The starting design is a 67-residue minibinder against ribosome maturation factor RimP from Bacteroidales. Its first strand pairs with a target strand, and both its helices reach the neighbouring surface. All structures and binding outcomes here are computed, not measured.

Target: MINREDMKKCAEQVLAGTGRLFLVDIEISKDNNIDITIESDKDSVTIDDCIWLSGVIGERFDRDMEDYELTVGSAGLDSPFKVPGQYAKAVGSMVEVKLKGGKKITGKLLQADEDGITLDYERLESAEGKKRKIRTEVTEKFGFETVNSVKYHISFE

Starting design: RRERERLAEISERYTLRFTLSRGGFRLELFDPDGTRVLSIVLAGPADIEEFDREVDAVAERLAEMYR

Binder residues Leu16, Phe18 and Leu20 form backbone hydrogen bonds with target Ser74, Val72 and Leu70, respectively. Each round mutates the best design so far, called the template. Residues belong to the binder unless marked as the target's.

## Round 1: Position 26

Arg26, on the second strand, grazes target Glu69. Does Arg26→Met render the design less effective in predicted binding?

Result: No, about equally effective, and the template stays. Methionine makes no lasting contact, so the arginine probably contributes little.

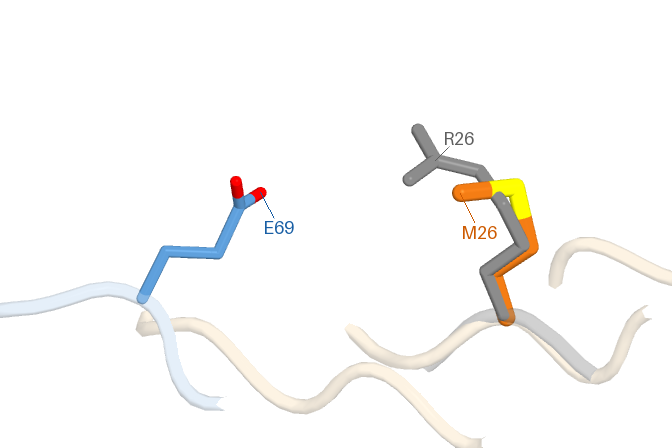
Arg26→Met near target Glu69, with the old side chain gray, the new one orange and the target blue. In every panel, a dashed line is a polar contact in that particular model; some don't hold up in repeat predictions, and the text doesn't count them.

## Round 2: Position 16

Leu16, on the first strand, rests against target Thr46 and Ile47. Does Leu16→Ile make a better or a worse predicted binder?

Result: A better one, which becomes the template. Isoleucine keeps those contacts and the bonds to target Ser74, and also reaches target Cys50. Branching next to the backbone suits a strand and may fit this largely nonpolar patch more closely.

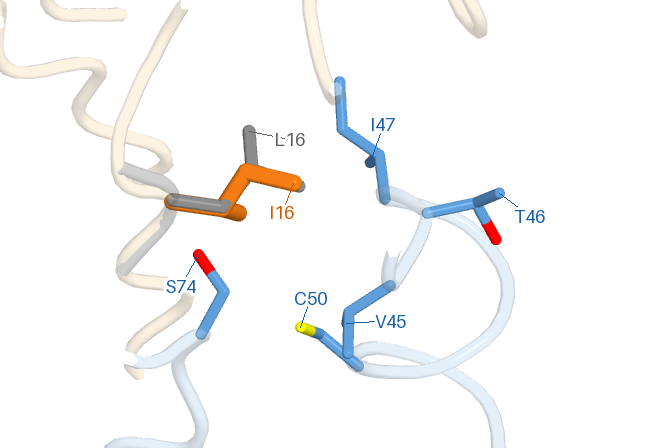
Leu16→Ile with target Thr46, Ile47, Cys50 and Ser74.

## Round 3: Positions 3, 7, 20 and 59

In the first helix, Glu3 has no stable partner and Leu7 meets target Ile47. Leu20 bonds through its backbone to target Arg63 and Leu70, while second-helix Ala59 lacks steady contact. Is Glu3→Arg/Leu7→Gln/Leu20→Val/Ala59→Val predicted to bind more tightly or more loosely than the template?

Result: More tightly, and all four carry forward. Arg3 takes over from Arg4 in a salt bridge to target Asp48. Gln7 hydrogen-bonds to that aspartate and to the backbone of target Ile47 and Asp48. Val20 preserves the backbone bonds, and Val59 brushes target Ile47. The added polar bonds may help, but no mutation is tested alone.

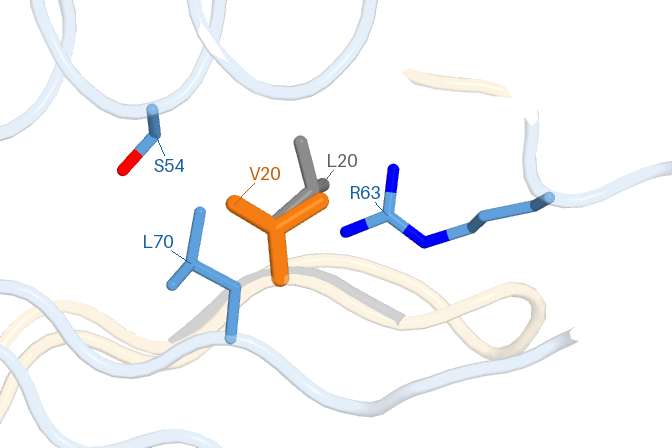
Leu20→Val with target Ser54, Arg63 and Leu70.

## Round 4: Position 44

Gly44 sits in a loop without a regular target partner. Does Gly44→Ala compromise predicted binding?

Result: Yes, and it is discarded. The binder sits differently, with Ala44 also unengaged. Contacts do not explain the loss; perhaps the loop needs backbone angles that favor glycine.

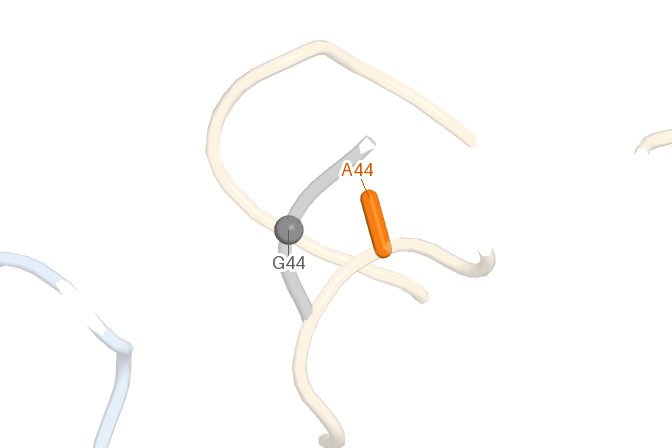
Gly44→Ala, with the template overlaid on the variant's pose.

## Round 5: Position 17

Arg17, on the first strand, forms a salt bridge with target Asp35 and leans on target Thr71. Would Arg17→Lys disrupt modelled binding?

Result: No, it looks undisturbed, and the template stays. Lysine keeps the threonine contact but loses the bridge, which therefore seems dispensable.

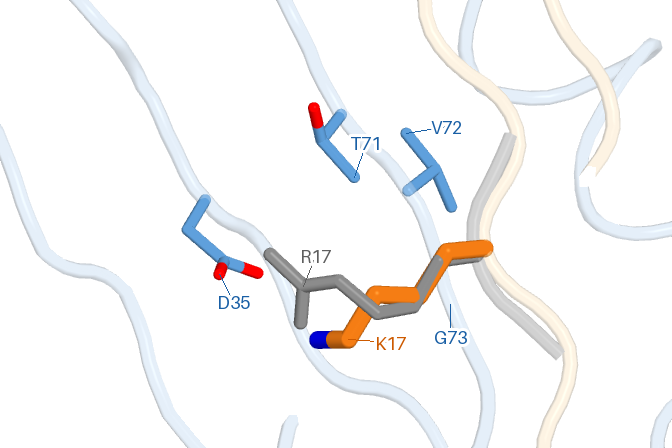
Arg17→Lys with target Asp35 and Thr71.

## Round 6: Positions 18, 22, 48 and 51

Phe18 lies against target Cys50, Ile51 and Ser54. Loop residue Arg22 bonds to the backbone of target Arg63 and pairs with target Asp64 and Asp67. In the second helix, Phe51 meets target Ile51, which Ile48 only skims. What does Phe18→Asn/Arg22→Lys/Ile48→Phe/Phe51→Asp do to predicted affinity?

Result: It lowers it, so none is kept. The pose changes and all four positions disengage. Replacing two aromatic rings with polar groups plausibly removes nonpolar cover from the target helix.

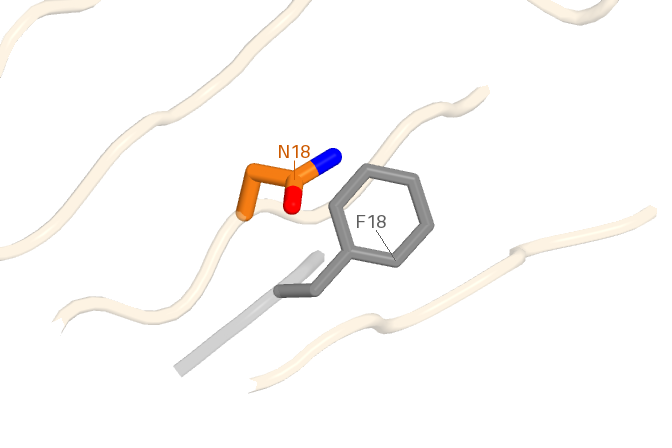
Phe18→Asn, with the template overlaid on the variant's pose.

## Round 7: Positions 8 and 20

First-helix Ala8 lightly touches target Ser44, and the Val20 backbone bonds to target Arg63 and Leu70. Does Ala8→Trp/Val20→Pro make the binder less effective in the prediction?

Result: Yes, and both are dropped. The binder shifts, and neither position holds a contact. Proline lacks the amide hydrogen used in strand pairing, a likely cause, though the bulky tryptophan may contribute.

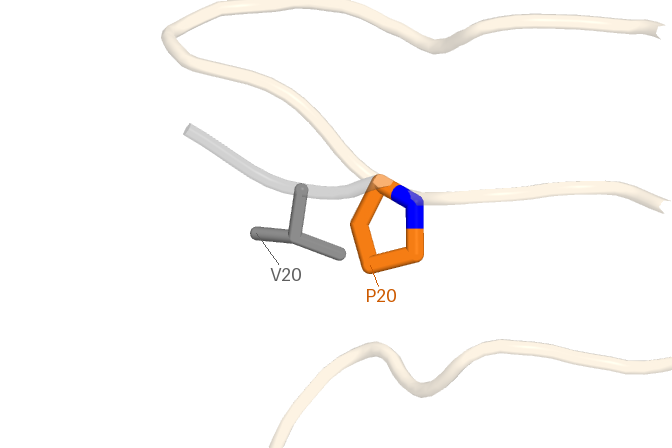
Val20→Pro, with the template overlaid on the variant's pose.

## Round 8: Positions 3, 7, 15 and 32

Arg3 and Gln7 engage target Asp48, first-strand Thr15 meets target Gly76, and loop residue Pro32 meets target Ile154 and Phe156. Does Arg3→Asn/Gln7→Ser/Thr15→Lys/Pro32→Met give a better or a worse predicted binder?

Result: Neither; it is comparable, and the template stands. Lys15 still touches target Gly76, and Met32 target Ile154. Asn3 and Ser7 lose their contacts, but Arg2 now pairs with target Asp48, possibly compensating.

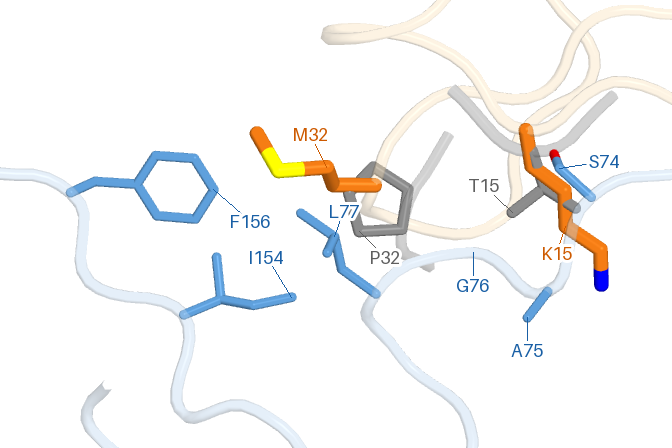
Pro32→Met/Thr15→Lys with target Gly76, Ile154 and Phe156.

## Round 9: Positions 2 and 21

Arg2, near the chain's start, has no steady partner in the template, while first-strand Ser21 contacts target Glu69. Is Arg2→Ser/Ser21→Trp expected to be a tighter or a looser binder?

Result: Tighter, and it becomes the template. Ser2 stays free, and Trp21 skims target Arg63, Tyr68 and Glu69. Arg26 gains a salt bridge to that glutamate, while Arg22 loses its packing against target Asp67. These small shifts do not clearly explain the gain.

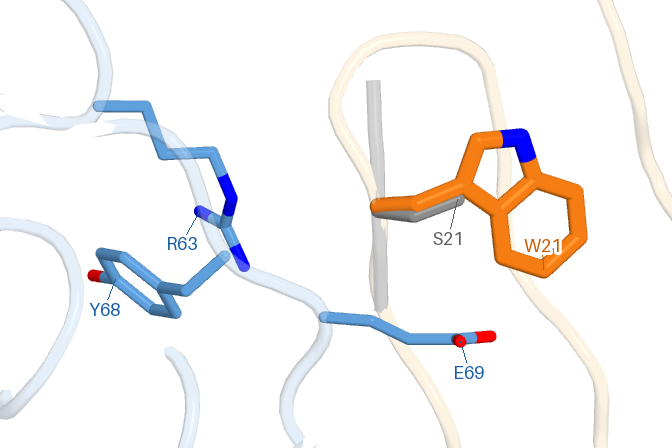
Ser21→Trp with target Arg63, Tyr68 and Glu69.

## Round 10: Position 26

Arg26 now pairs with target Glu69. Does Arg26→Glu compromise computed binding?

Result: No, it roughly matches the template, which is retained. Glu26 has no lasting contact. As with methionine, losing arginine costs little, perhaps because water weakens charge interactions here.

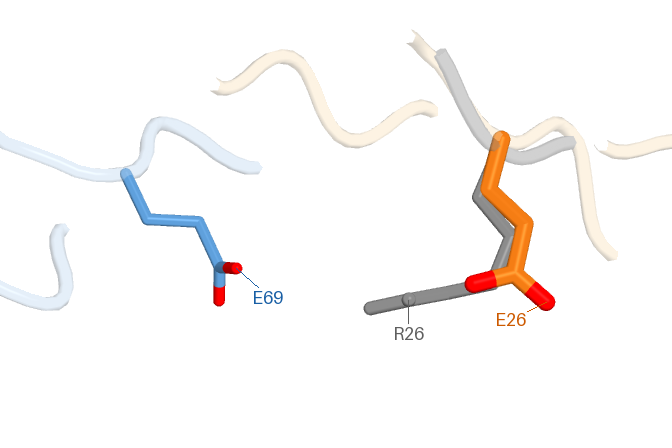
Arg26→Glu near target Glu69.

## Round 11: Positions 18 and 19

Phe18 meets target Cys50, Ile51 and Ser54. Its strand neighbour Thr19 touches target Glu69 and hydrogen-bonds to target Thr71. Would Phe18→Tyr/Thr19→Asn disrupt predicted binding?

Result: Yes, and neither is kept. Both positions lose their contacts in an altered pose. The tyrosine hydroxyl may be hard to bury, and asparagine favors strands less than threonine does; either could be responsible.

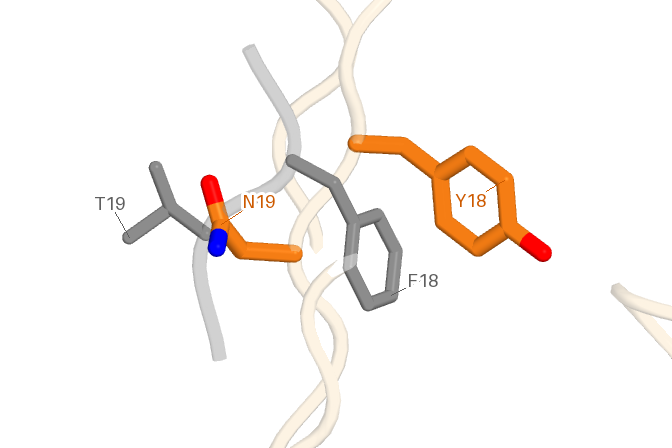
Phe18→Tyr/Thr19→Asn, with the template overlaid on the variant's pose.

## Round 12: Positions 12 and 18

First-helix Glu12 brushes target Ser44 and Leu77, while Phe18 lies on the target helix and bonds to target Val72. What does Glu12→Asp/Phe18→Ala do to predicted affinity?

Result: It leaves it about unchanged, and the template stays. The binder adopts another pose, with neither residue engaged. The contacts do not explain this tie, and it does not show that alanine can replace the ring in the original pose.

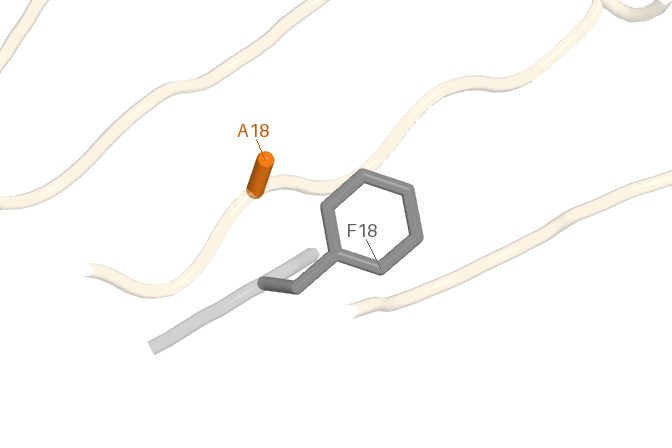
Phe18→Ala, with the template overlaid on the variant's pose.

## Round 13: Positions 17 and 59

Arg17 contacts target Asp35 and Thr71, and Val59 just reaches target Ile47. Does Arg17→Tyr/Val59→Phe render the design less effective in modelled binding?

Result: Yes, and the pair is dropped. Tyr17 keeps only target Thr71, Phe59 presses on target Ile47, and Ile16 loses target Cys50. Since the lysine variant tolerates losing the salt bridge, crowding by a new ring seems the likelier cause.

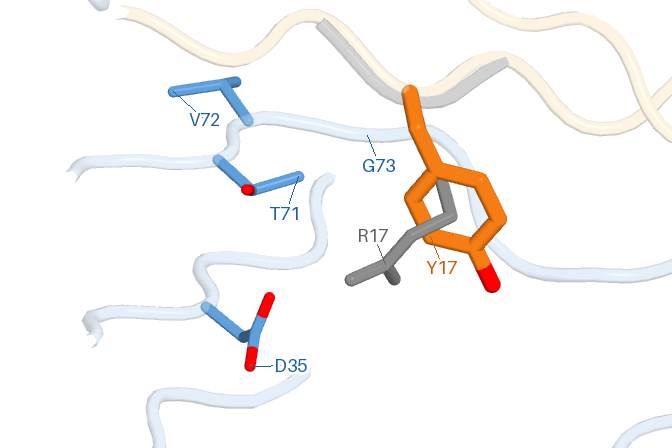
Arg17→Tyr with target Asp35 and Thr71.

## Round 14: Positions 7, 16, 18 and 27

Gln7, Ile16 and second-strand Leu27 surround target Ile47, while Ile16 and Phe18 share target Cys50. Does Gln7→Ile/Ile16→Leu/Phe18→Trp/Leu27→Phe yield a better or a worse predicted binder?

Result: A worse one, leaving the template in place. The binder moves, and of the four only Phe27 holds a contact, with target Ile47. Larger rings may overfill this patch, though the variant also gives up the glutamine's hydrogen bonds and reverses round 2.

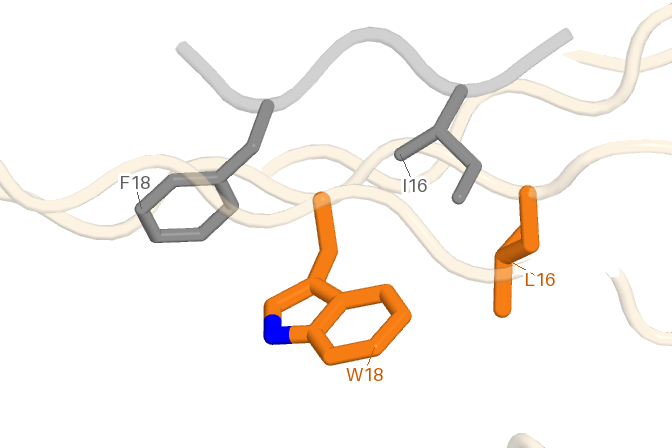
Ile16→Leu/Phe18→Trp, with the template overlaid on the variant's pose.

## Round 15: Positions 17 and 52

Arg17 still engages target Asp35 and Thr71. Second-helix Asp52 has no steady contact, though earlier models place it near target Asp48. Is Arg17→His/Asp52→Gln a tighter or a looser predicted binder?

Result: Tighter, and both carry forward. His17 retains target Thr71 without the salt bridge, and Gln52 grazes target Asp48 and Ile51. Thr19, Trp21 and Ile48 settle against target Thr71, Glu69 and Ile51, respectively. Closer packing and less charge repulsion may both help, but the mutations' shares are unknown.

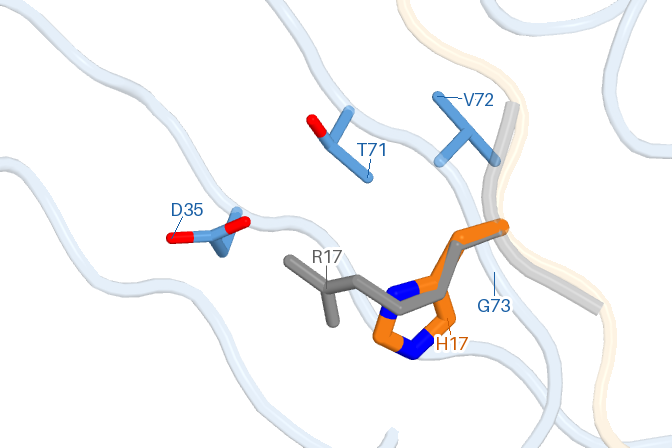
Arg17→His with target Asp35 and Thr71.

## Round 16: Position 32

Pro32 rests on target Ile154 from its loop. Does Pro32→Ala compromise expected binding?

Result: No, it is about level, and proline stays. Alanine touches target Leu77 instead, apparently an even trade of nonpolar contacts.

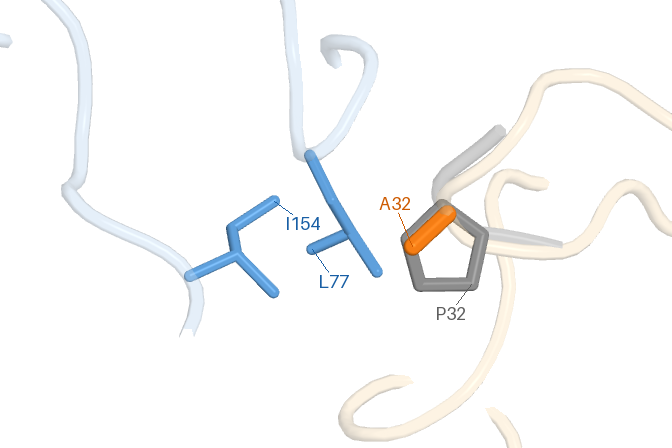
Pro32→Ala with target Leu77 and Ile154.

## Round 17: Positions 11 and 12

In the first helix, Ser11 hydrogen-bonds to the backbone of target Val45, and Glu12 skims target Ser44. Would Ser11→Val/Glu12→Asp disrupt predicted binding?

Result: Yes, and neither is adopted. Val11 meets target Ile47, and Asp12 hydrogen-bonds to target Ser44. These contacts may not repay the lost serine bond, and both new residues are relatively poor helix formers.

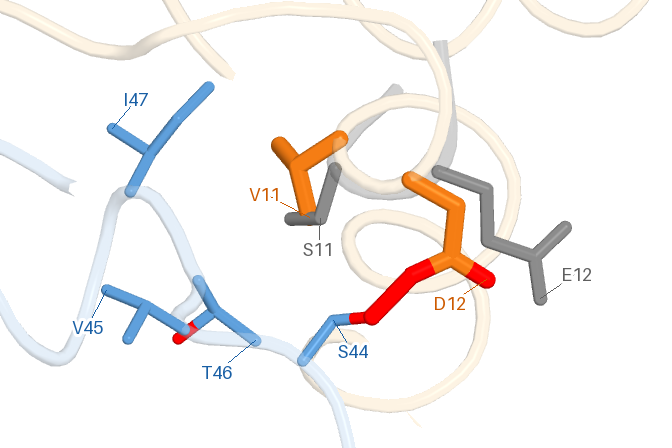
Ser11→Val/Glu12→Asp with target Ser44, Val45 and Ile47.

## The resulting design

The best design comes from round 15 and is predicted to bind far better than the start. It carries Arg2→Ser/Glu3→Arg/Leu7→Gln/Leu16→Ile/Arg17→His/Leu20→Val/Ser21→Trp/Asp52→Gln/Ala59→Val.

Final design: RSRRERQAEISERYTIHFTVWRGGFRLELFDPDGTRVLSIVLAGPADIEEFQREVDAVVERLAEMYR

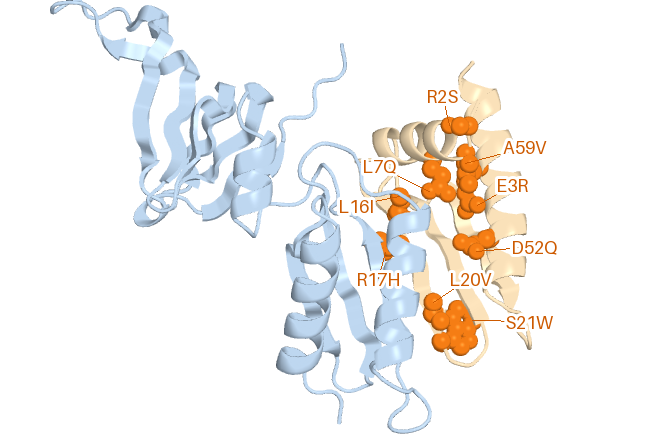
The final complex, with the target pale blue, the binder pale orange and side chains changed from the start as orange spheres.

## What RimP wants

The predictions favor a binder strand paired with target Leu70, Val72 and Ser74, carrying strand-friendly Ile16, Thr19 and Val20. Ile16, the only gain shown by a single mutation, joins Phe18, Leu27 and Ile48 in covering the nonpolar patch of target Ile47, Cys50 and Ile51. Every variant replacing Phe18 changes pose, though each has other mutations and one ties with its template.

Around this core, the favored design offers hydrogen bonds from Gln7 and Ser11 to the target backbone, and positive charges from Arg3 to target Asp48 and from Arg22 to target Asp64 and Asp67. His17, Trp21 and neutral Gln52 belong to improving combinations. Positions 26 and 32 tolerate change, as do 3 and 7 in one combination, and position 17 needs no salt bridge.

The predictions argue against alanine in place of Gly44. From combined mutations, they also caution against proline in the pairing strand, polar or larger residues at 18, aspartate at 51, valine at 11, and extra aromatic bulk around target Ile47.